The target was the STAS domain-containing protein of Amycolatopsis magusensis.

Target sequence: MDATPPLLTVASRLLGDTVRLISVCGEVDVTTGPQLDSALAQAWTPPSPCALLVDLGNTTFFGSSGLRCLLTADHEARTHGATFGVCNPSRPALRALKAAALDGVFPLYTTTSAALAHHTP

Starting minibinder sequence: SAEIRRRMAALIEAAGKTDSRIYKGAVANFIKTFQEVAEAEERVARSGGSAEAVAELRELERDLELVIDLLEQMKAELQQ

Modelled complex:
């Protein structure tokens, strides 16, 4: 009998058949990281996007497991000939990204609208 | 501590055994973060343990552990 809400919710939206927007809500840690990995892997389900964007605006915790998920997704985007970016990071997500210097590895946008403007053909 | 130094040595050794530019860059960032912690420790000592200096040190220590954890995950993937 589990009345506890899920620790992580991940939503996926394909915009104009070109941009996959993944919206992450909740906690990304060692327990929930596999759920995020799975959602990012499914981003390439046809029709395959030309860009994958991850919105971290509703994350309440973002640890090393989350950073690894993003590095994997960035690599996978390149294998599909697509671009990758992270947008709208919450304060915890931004701290983690900056601590690991991943804002120098893949694009990081303060808003989702800025990311969409850059990645929409 | 001796445990952190051992983890650090293993992470740096792995950097010499891979062509991964992402991993090598992450090791460089780790070394920079380690130096920032050392500098924050000195500020705590110079300030006589001021609450502000201690709080800054604690935040940087959390950043360092996050970076070490990430590097250990990346290293494990390179060895598979």
């Amino acid at each position: 009998m589990d009345a506890t809400p899920p620790l992580l919710t991940v939503a996926s939206r394909l915009l104009g058949d070109t941009v996959r927007l993944i919206s992450v809500c909740g906690e990304v840690d060692v327990t929930t990281g596999p759920q995020l990995d799975s959602a990012l892997a499914q981003a390439w389900t046809p029709p395959s996007p030309c860009a994958l964007l991850v919105d971290l605006g509703n994350t309440t915790f973002f640890g090393s497991s989350g950073l690894r998920c993003l590095l994997t997704a960035d690599h996978e985007a390149r294998t599909h000939g697509a671009t990758f970016g992270v947008c709208n990071p919450s304060r915890p997500a931004l701290r983690a990204l900056k601590a690991a210097a991943l804002d120098g590895v893949f694009p990081l946008y303060t808003t989702t609208s800025a990311a969409l403007a850059h990645h929409t053909p | 501590s001796a445990e952190i130094r051992r983890r650090m040595a293993a992470l740096i050794e792995a950097a010499g055994k891979t062509d991964s530019r992402i991993y090598k860059g992450a090791v460089a960032n780790f070394i920079k973060t380690f130096q920032e912690v050392a500098e924050a420790e000195e500020r705590v000592a110079r300030s006589g343990g001021s609450a502000e200096a201690v709080a800054e040190l604690r935040e940087l220590e959390r950043d360092l552990e996050l970076v070490i954890d990430l590097l250990e995950q990346m290293k494990a993937e390179l060895q598979q």

All structures and binding effects described here were predicted, not measured.

The first design carried E77L, in the binder's third helix, where Glu77 lay against the target's Arg68 and formed a salt bridge with it. The variant's predicted affinity for the target was essentially maintained. Leucine lost the salt bridge but still touched Arg68, suggesting that nonpolar contact could stand in for the charge pair. The starting sequence remained the running best.

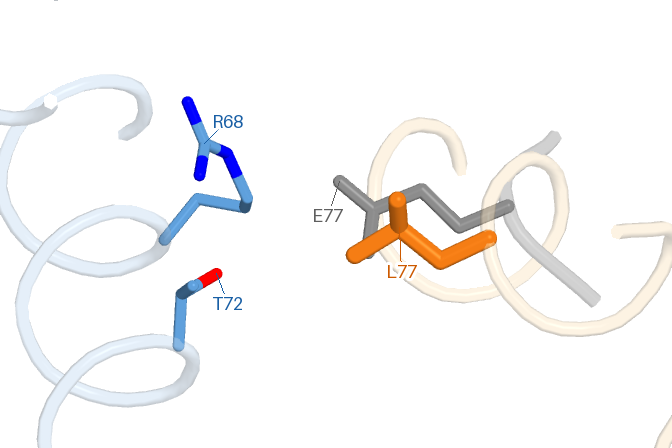
E77L beside target Arg68 and Thr72, with the old side chain in gray, the new one in orange and target residues in blue. Only one of the repeated predictions is pictured each time, with dashes for its possible hydrogen bonds; the text goes by what most predictions agree on, which may be fewer bonds.

L70T replaced a third-helix leucine that rested on the target's Leu67 and Arg68. According to the prediction, this variant bound the target less well than the running best. Threonine kept both neighbors and added target Ser64, while the contacts of the binder's second helix rearranged. A small, polar, β-branched side chain was probably a poor match for this hydrophobic patch.

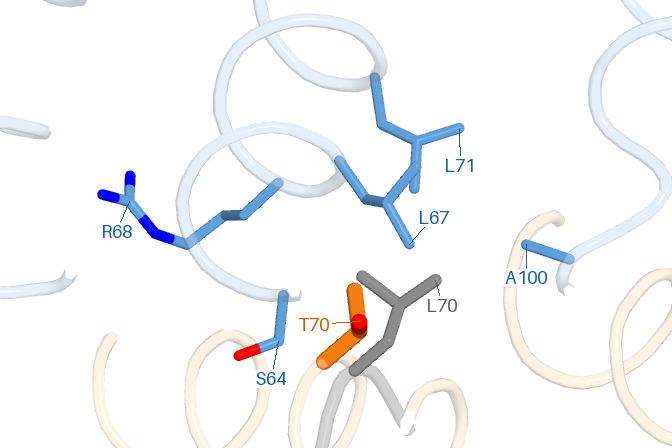
L70T with target Ser64, Leu67, Arg68, Leu71 and Ala100.

V67A shortened the binder's Val67, a third-helix residue that only grazed the target's Ala99 and Ala100. The substitution was predicted to make the binder far worse at holding the target. No reliable bound arrangement emerged. Valine may have filled space that supported the interface, although its light contacts did not explain so large a loss.

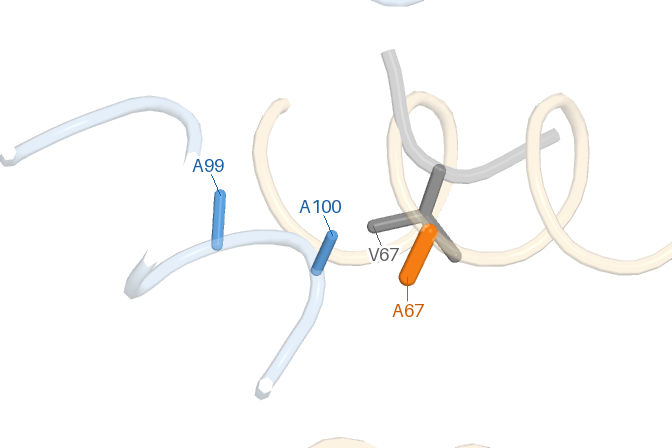
V67A with target Ala99 and Ala100.

The next case was E59Q, which removed the charge from a third-helix glutamate at the edge of contact with the target's Arg95. It hurt predicted binding severely. Glutamine lay more fully against Arg95, and the binder's Ile22 and Val67 gained contacts with target Leu71 and Ala99, respectively, while binder Gln73 lost its packing against target Arg68. The added contacts apparently could not replace an electrostatic attraction to Arg95, which can act without close contact.

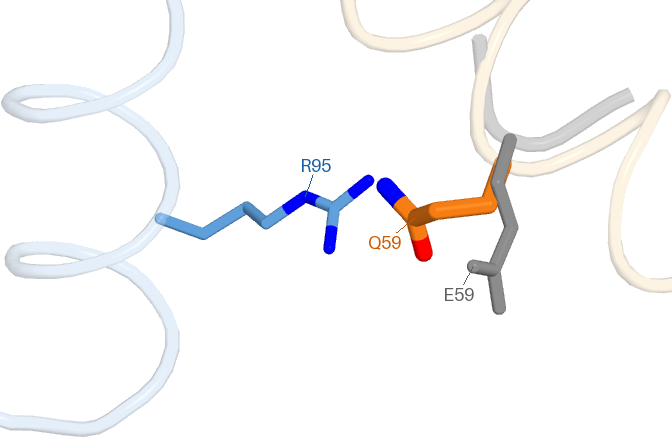
E59Q with target Arg95.

E59D shortened the same glutamate near the target's Arg95 by one methylene group, preserving its charge. The variant's computed affinity decreased, though less sharply than with glutamine. Aspartate still brushed Arg95, and binder Val67 settled against target Ala99. Retaining the charge may have limited the loss, but the contacts gave no clear reason for the loss itself.

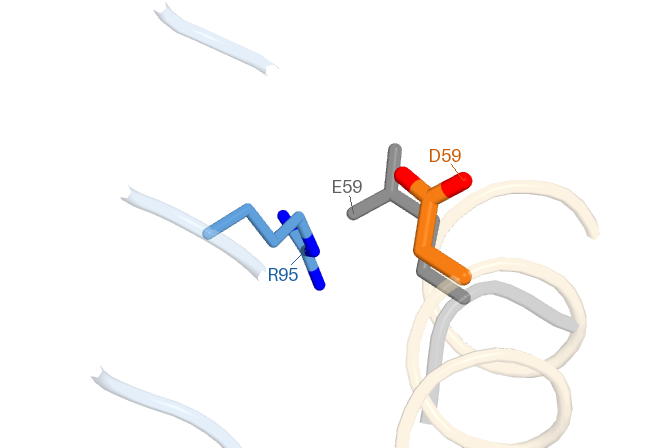
E59D with target Arg95.

In the binder's second helix, T33V exchanged the hydroxyl of Thr33, a residue in marginal contact with the target's Ala99, for a methyl group. According to the prediction, the variant bound the target better than the running best. Valine touched Ala99 just as lightly, and binder Ile22 lost its contact with target Val105, so the gain had no obvious source among the contacts. A nonpolar side chain of similar shape may have suited the surroundings better. The design became the running best, and T33V was carried forward.

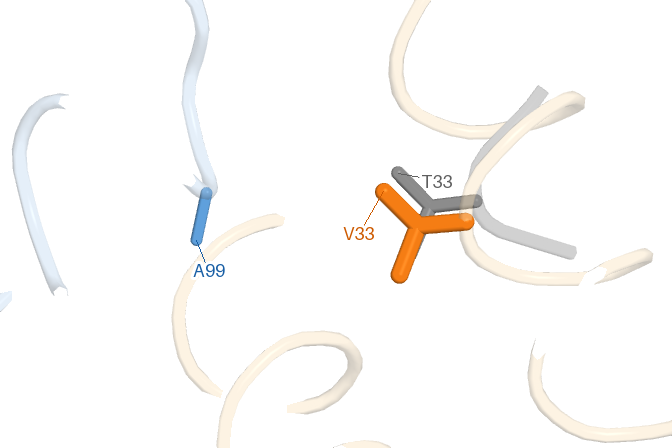
T33V with target Ala99.

D63E lengthened the binder's Asp63, which reached from the third helix to form a salt bridge with target Arg95 and lean on target Ala99. In the prediction, this left the binder much less able to hold the target. The variant could not be placed on the target with confidence. Because the charge was unchanged, the likely difficulty was geometric: the longer side chain may not have fitted beside Ala99 while pairing with Arg95.

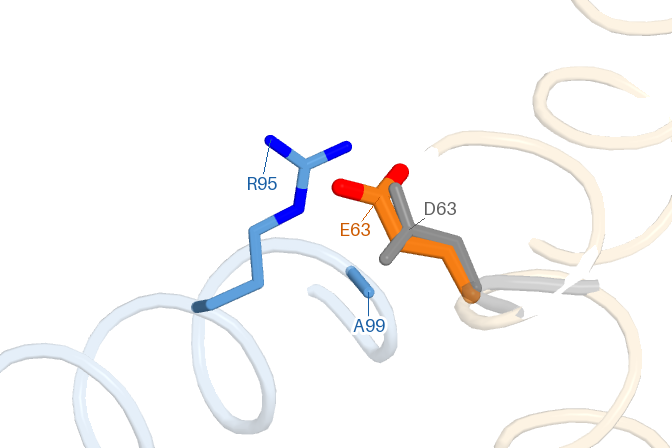
D63E, laid onto the earlier design's pose, with target Arg95 and Ala99.

V67N introduced an amide in place of the binder's Val67, which in the running best now sat against the target's Ala99. It greatly weakened modelled binding. Asparagine did form a hydrogen bond to the backbone of Ala99, but this may not have repaid the cost of stripping water from the amide. Together with the alanine result, this suggested that the position needed both bulk and nonpolar character.

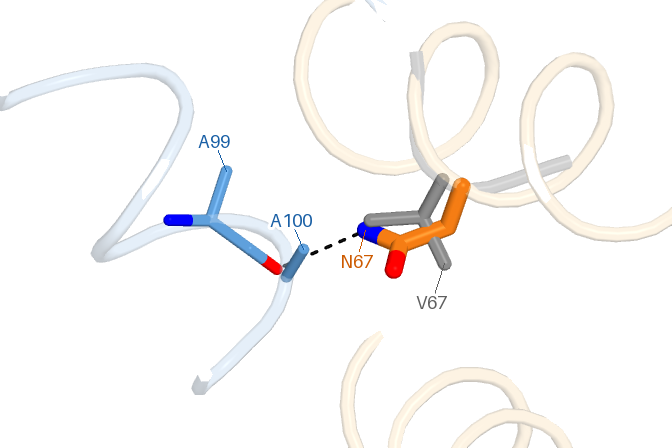
V67N with target Ala99 and Ala100.

A10P placed a proline in the binder's first helix, where Ala10 had no persistent contact with the target. The variant's predicted affinity increased. Proline also stayed clear of the target, leaving the gain unexplained by contacts. It usually disrupts helices, and here it may have adjusted the first helix in a way that indirectly benefited the binding face. This design, carrying A10P and T33V, became the running best.

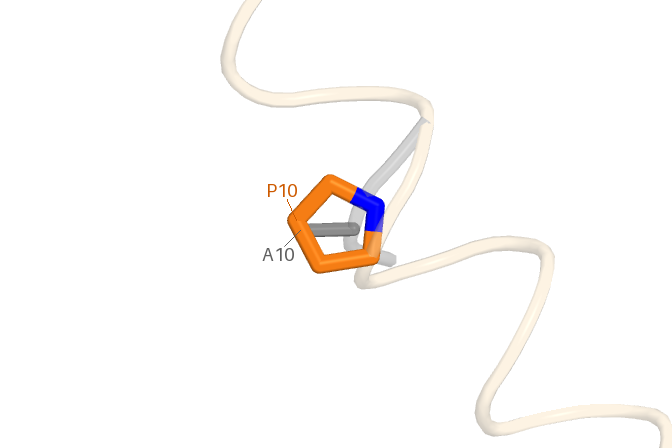
A10P, with no target residue near enough to be drawn.

L66Y put an aromatic ring in place of the binder's Leu66, a third-helix residue nestled among the target's Gly63, Leu67 and Ala96. The variant was predicted to bind far more weakly than the running best, and no dependable model of its complex was obtained. The small recess that accommodated leucine probably lacked room for a rigid ring with a polar hydroxyl.

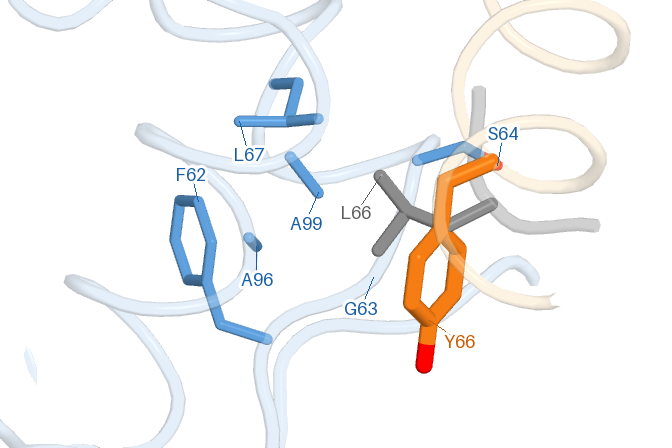
L66Y with target Phe62, Gly63, Ser64, Leu67, Ala96 and Ala99.

D69G removed the side chain of the binder's Asp69, which skimmed the target's Ser64 from the third helix. According to the prediction, it made the binder worse at holding the target. Ser64 now formed hydrogen bonds with the binder's backbone at Leu66 and Leu70 but lost its bond to binder Gln73. The flexibility of glycine may have destabilized the helix by more than the new bonds could offset.

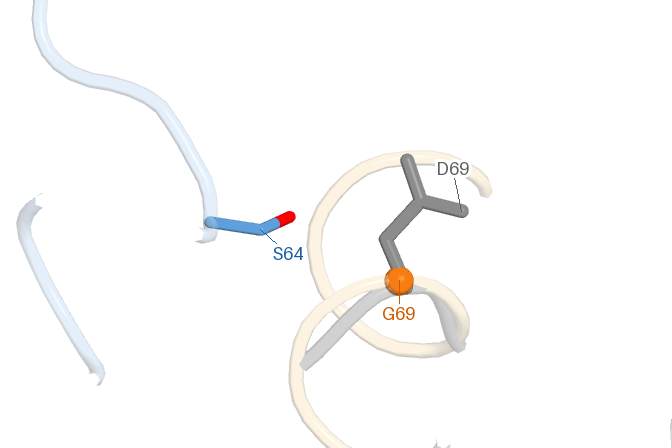
D69G with target Ser64.

At the same position, D69H replaced the aspartate bordering the target's Ser64 with histidine. It hurt predicted binding badly. The bound arrangement was too uncertain to assign new contacts. The larger imidazole ring may have crowded a place where the binder's helix passed close to the target.

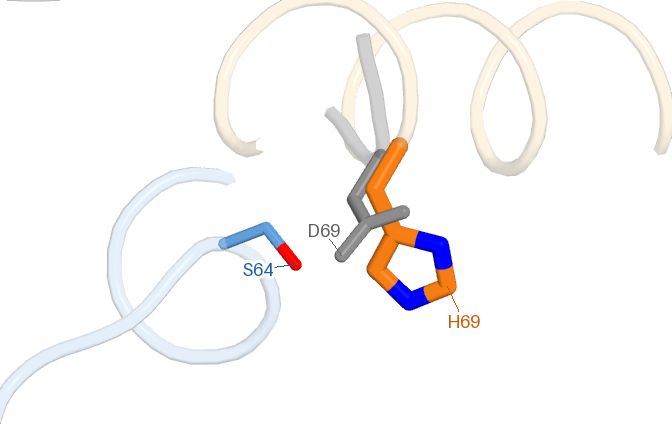
D69H with target Ser64.

L70I exchanged the binder's Leu70, by then in contact with the target's Leu67, Arg68 and Leu71, for its isomer. The variant's computed affinity fell steeply, and no convincing complex was found. Isoleucine is hydrophobic like leucine but, like threonine, branches at the β-carbon. The two substitutions together implied that this site depended on the shape of leucine, and perhaps on its greater preference for a helix.

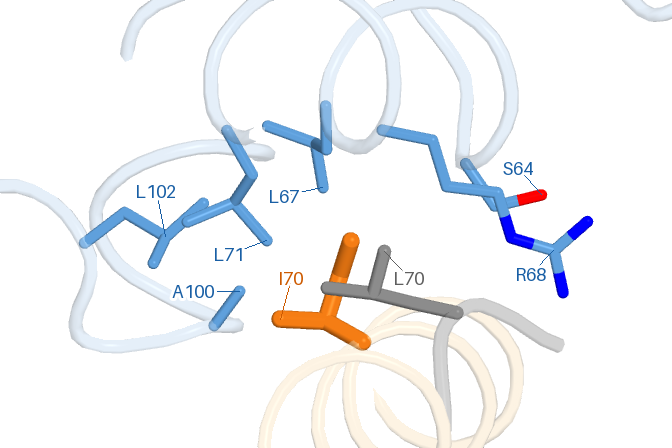
L70I with target Ser64, Leu67, Arg68, Leu71, Ala100 and Leu102.

D69N converted the binder's Asp69, with its slight contact to the target's Ser64, into the corresponding amide. According to the prediction, the variant bound about as well as the running best, which was retained. Asparagine made the same light contact. Set beside glycine and histidine, it suggested that side-chain size mattered more here than charge.

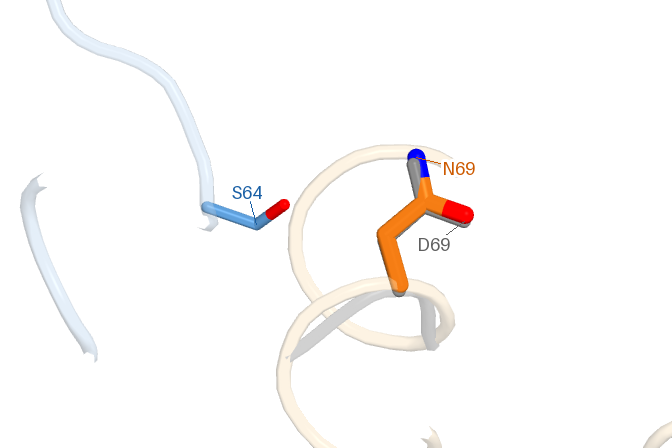
D69N with target Ser64.

Q73F replaced the binder's Gln73, a third-helix residue that lay along target Arg68 and formed hydrogen bonds with it and with target Ser64. The substitution was predicted to loosen the binder's hold on the target. Phenylalanine kept contact with Arg68 but could not supply the hydrogen bonds. The binder's Glu77 also lost its salt bridge to Arg68, and its Asn29 lost contact with target Ala100. A polar side chain appeared better suited to these polar neighbors.

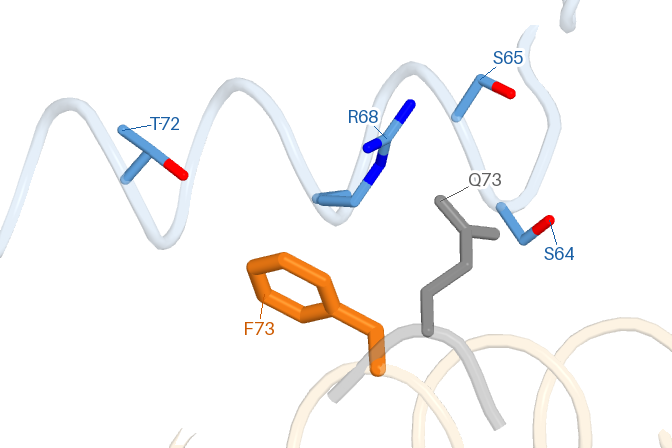
Q73F with target Ser64, Ser65, Arg68 and Thr72.

E59D was then examined in the presence of A10P and T33V, with the binder's Glu59 still only brushing the target's Arg95. It made little difference to predicted binding and was not kept. Aspartate retained the marginal contact. Since the same substitution had been unfavorable in the starting sequence, the cost of a shorter acid seemed to depend on the rest of the binder.

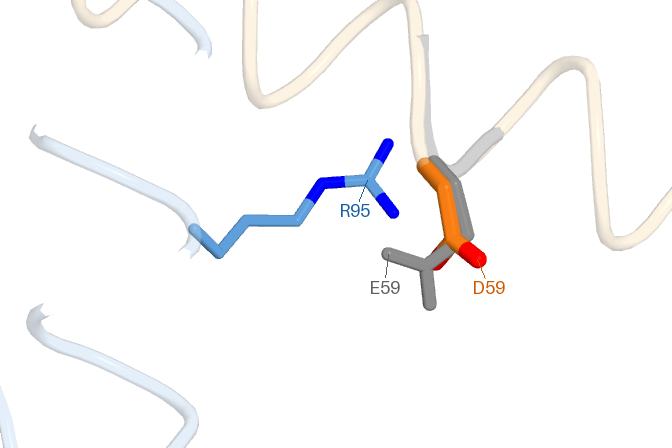
E59D with target Arg95.

The best design overall carried A10P and T33V. Its interface was modelled with confidence, and it was predicted to bind far better than the starting minibinder.

Final sequence: SAEIRRRMAPLIEAAGKTDSRIYKGAVANFIKVFQEVAEAEERVARSGGSAEAVAELRELERDLELVIDLLEQMKAELQQ

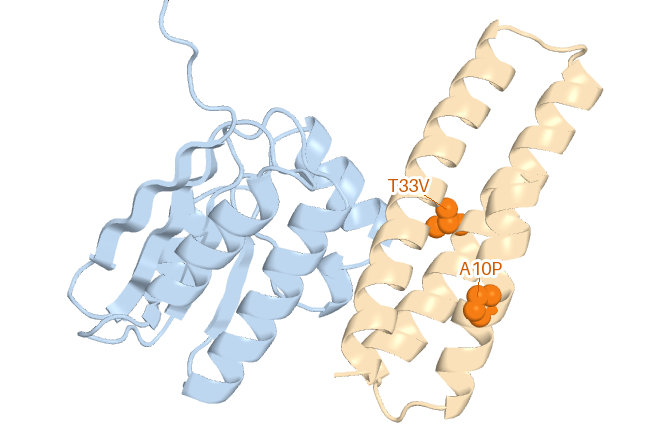
The whole final complex, with the target in pale blue, the binder in pale orange and the side chains changed by A10P and T33V as orange spheres.

The predictions favored a binder whose third helix presented a closely fitted nonpolar face: Leu66 against the target's Gly63, Leu67 and Ala96, Val67 against its Ala99, and Leu70 against its Leu67, Arg68 and Leu71. Polar binder residues flanked this face. Near target Arg95, the preference was for the short acid Asp63 and a negative charge at position 59. Near target Ser64 and Arg68, it was for a hydrogen-bonding Gln73 and for aspartate or asparagine at position 69, whereas the salt bridge from position 77 was dispensable. The binder's Ile22, Asn29 and Met74 also met the target, at Val105, Ala99 to Ala101 and Leu71, respectively, but were never varied.

Valine at binder position 33 and proline at position 10 were favored despite little or no direct contact. The predictions argued against β-branching at binder position 70, a smaller or polar residue at 67, a longer acid at 63, loss of charge at 59, glycine at 69, and bulky rings at 66, 69 or 73.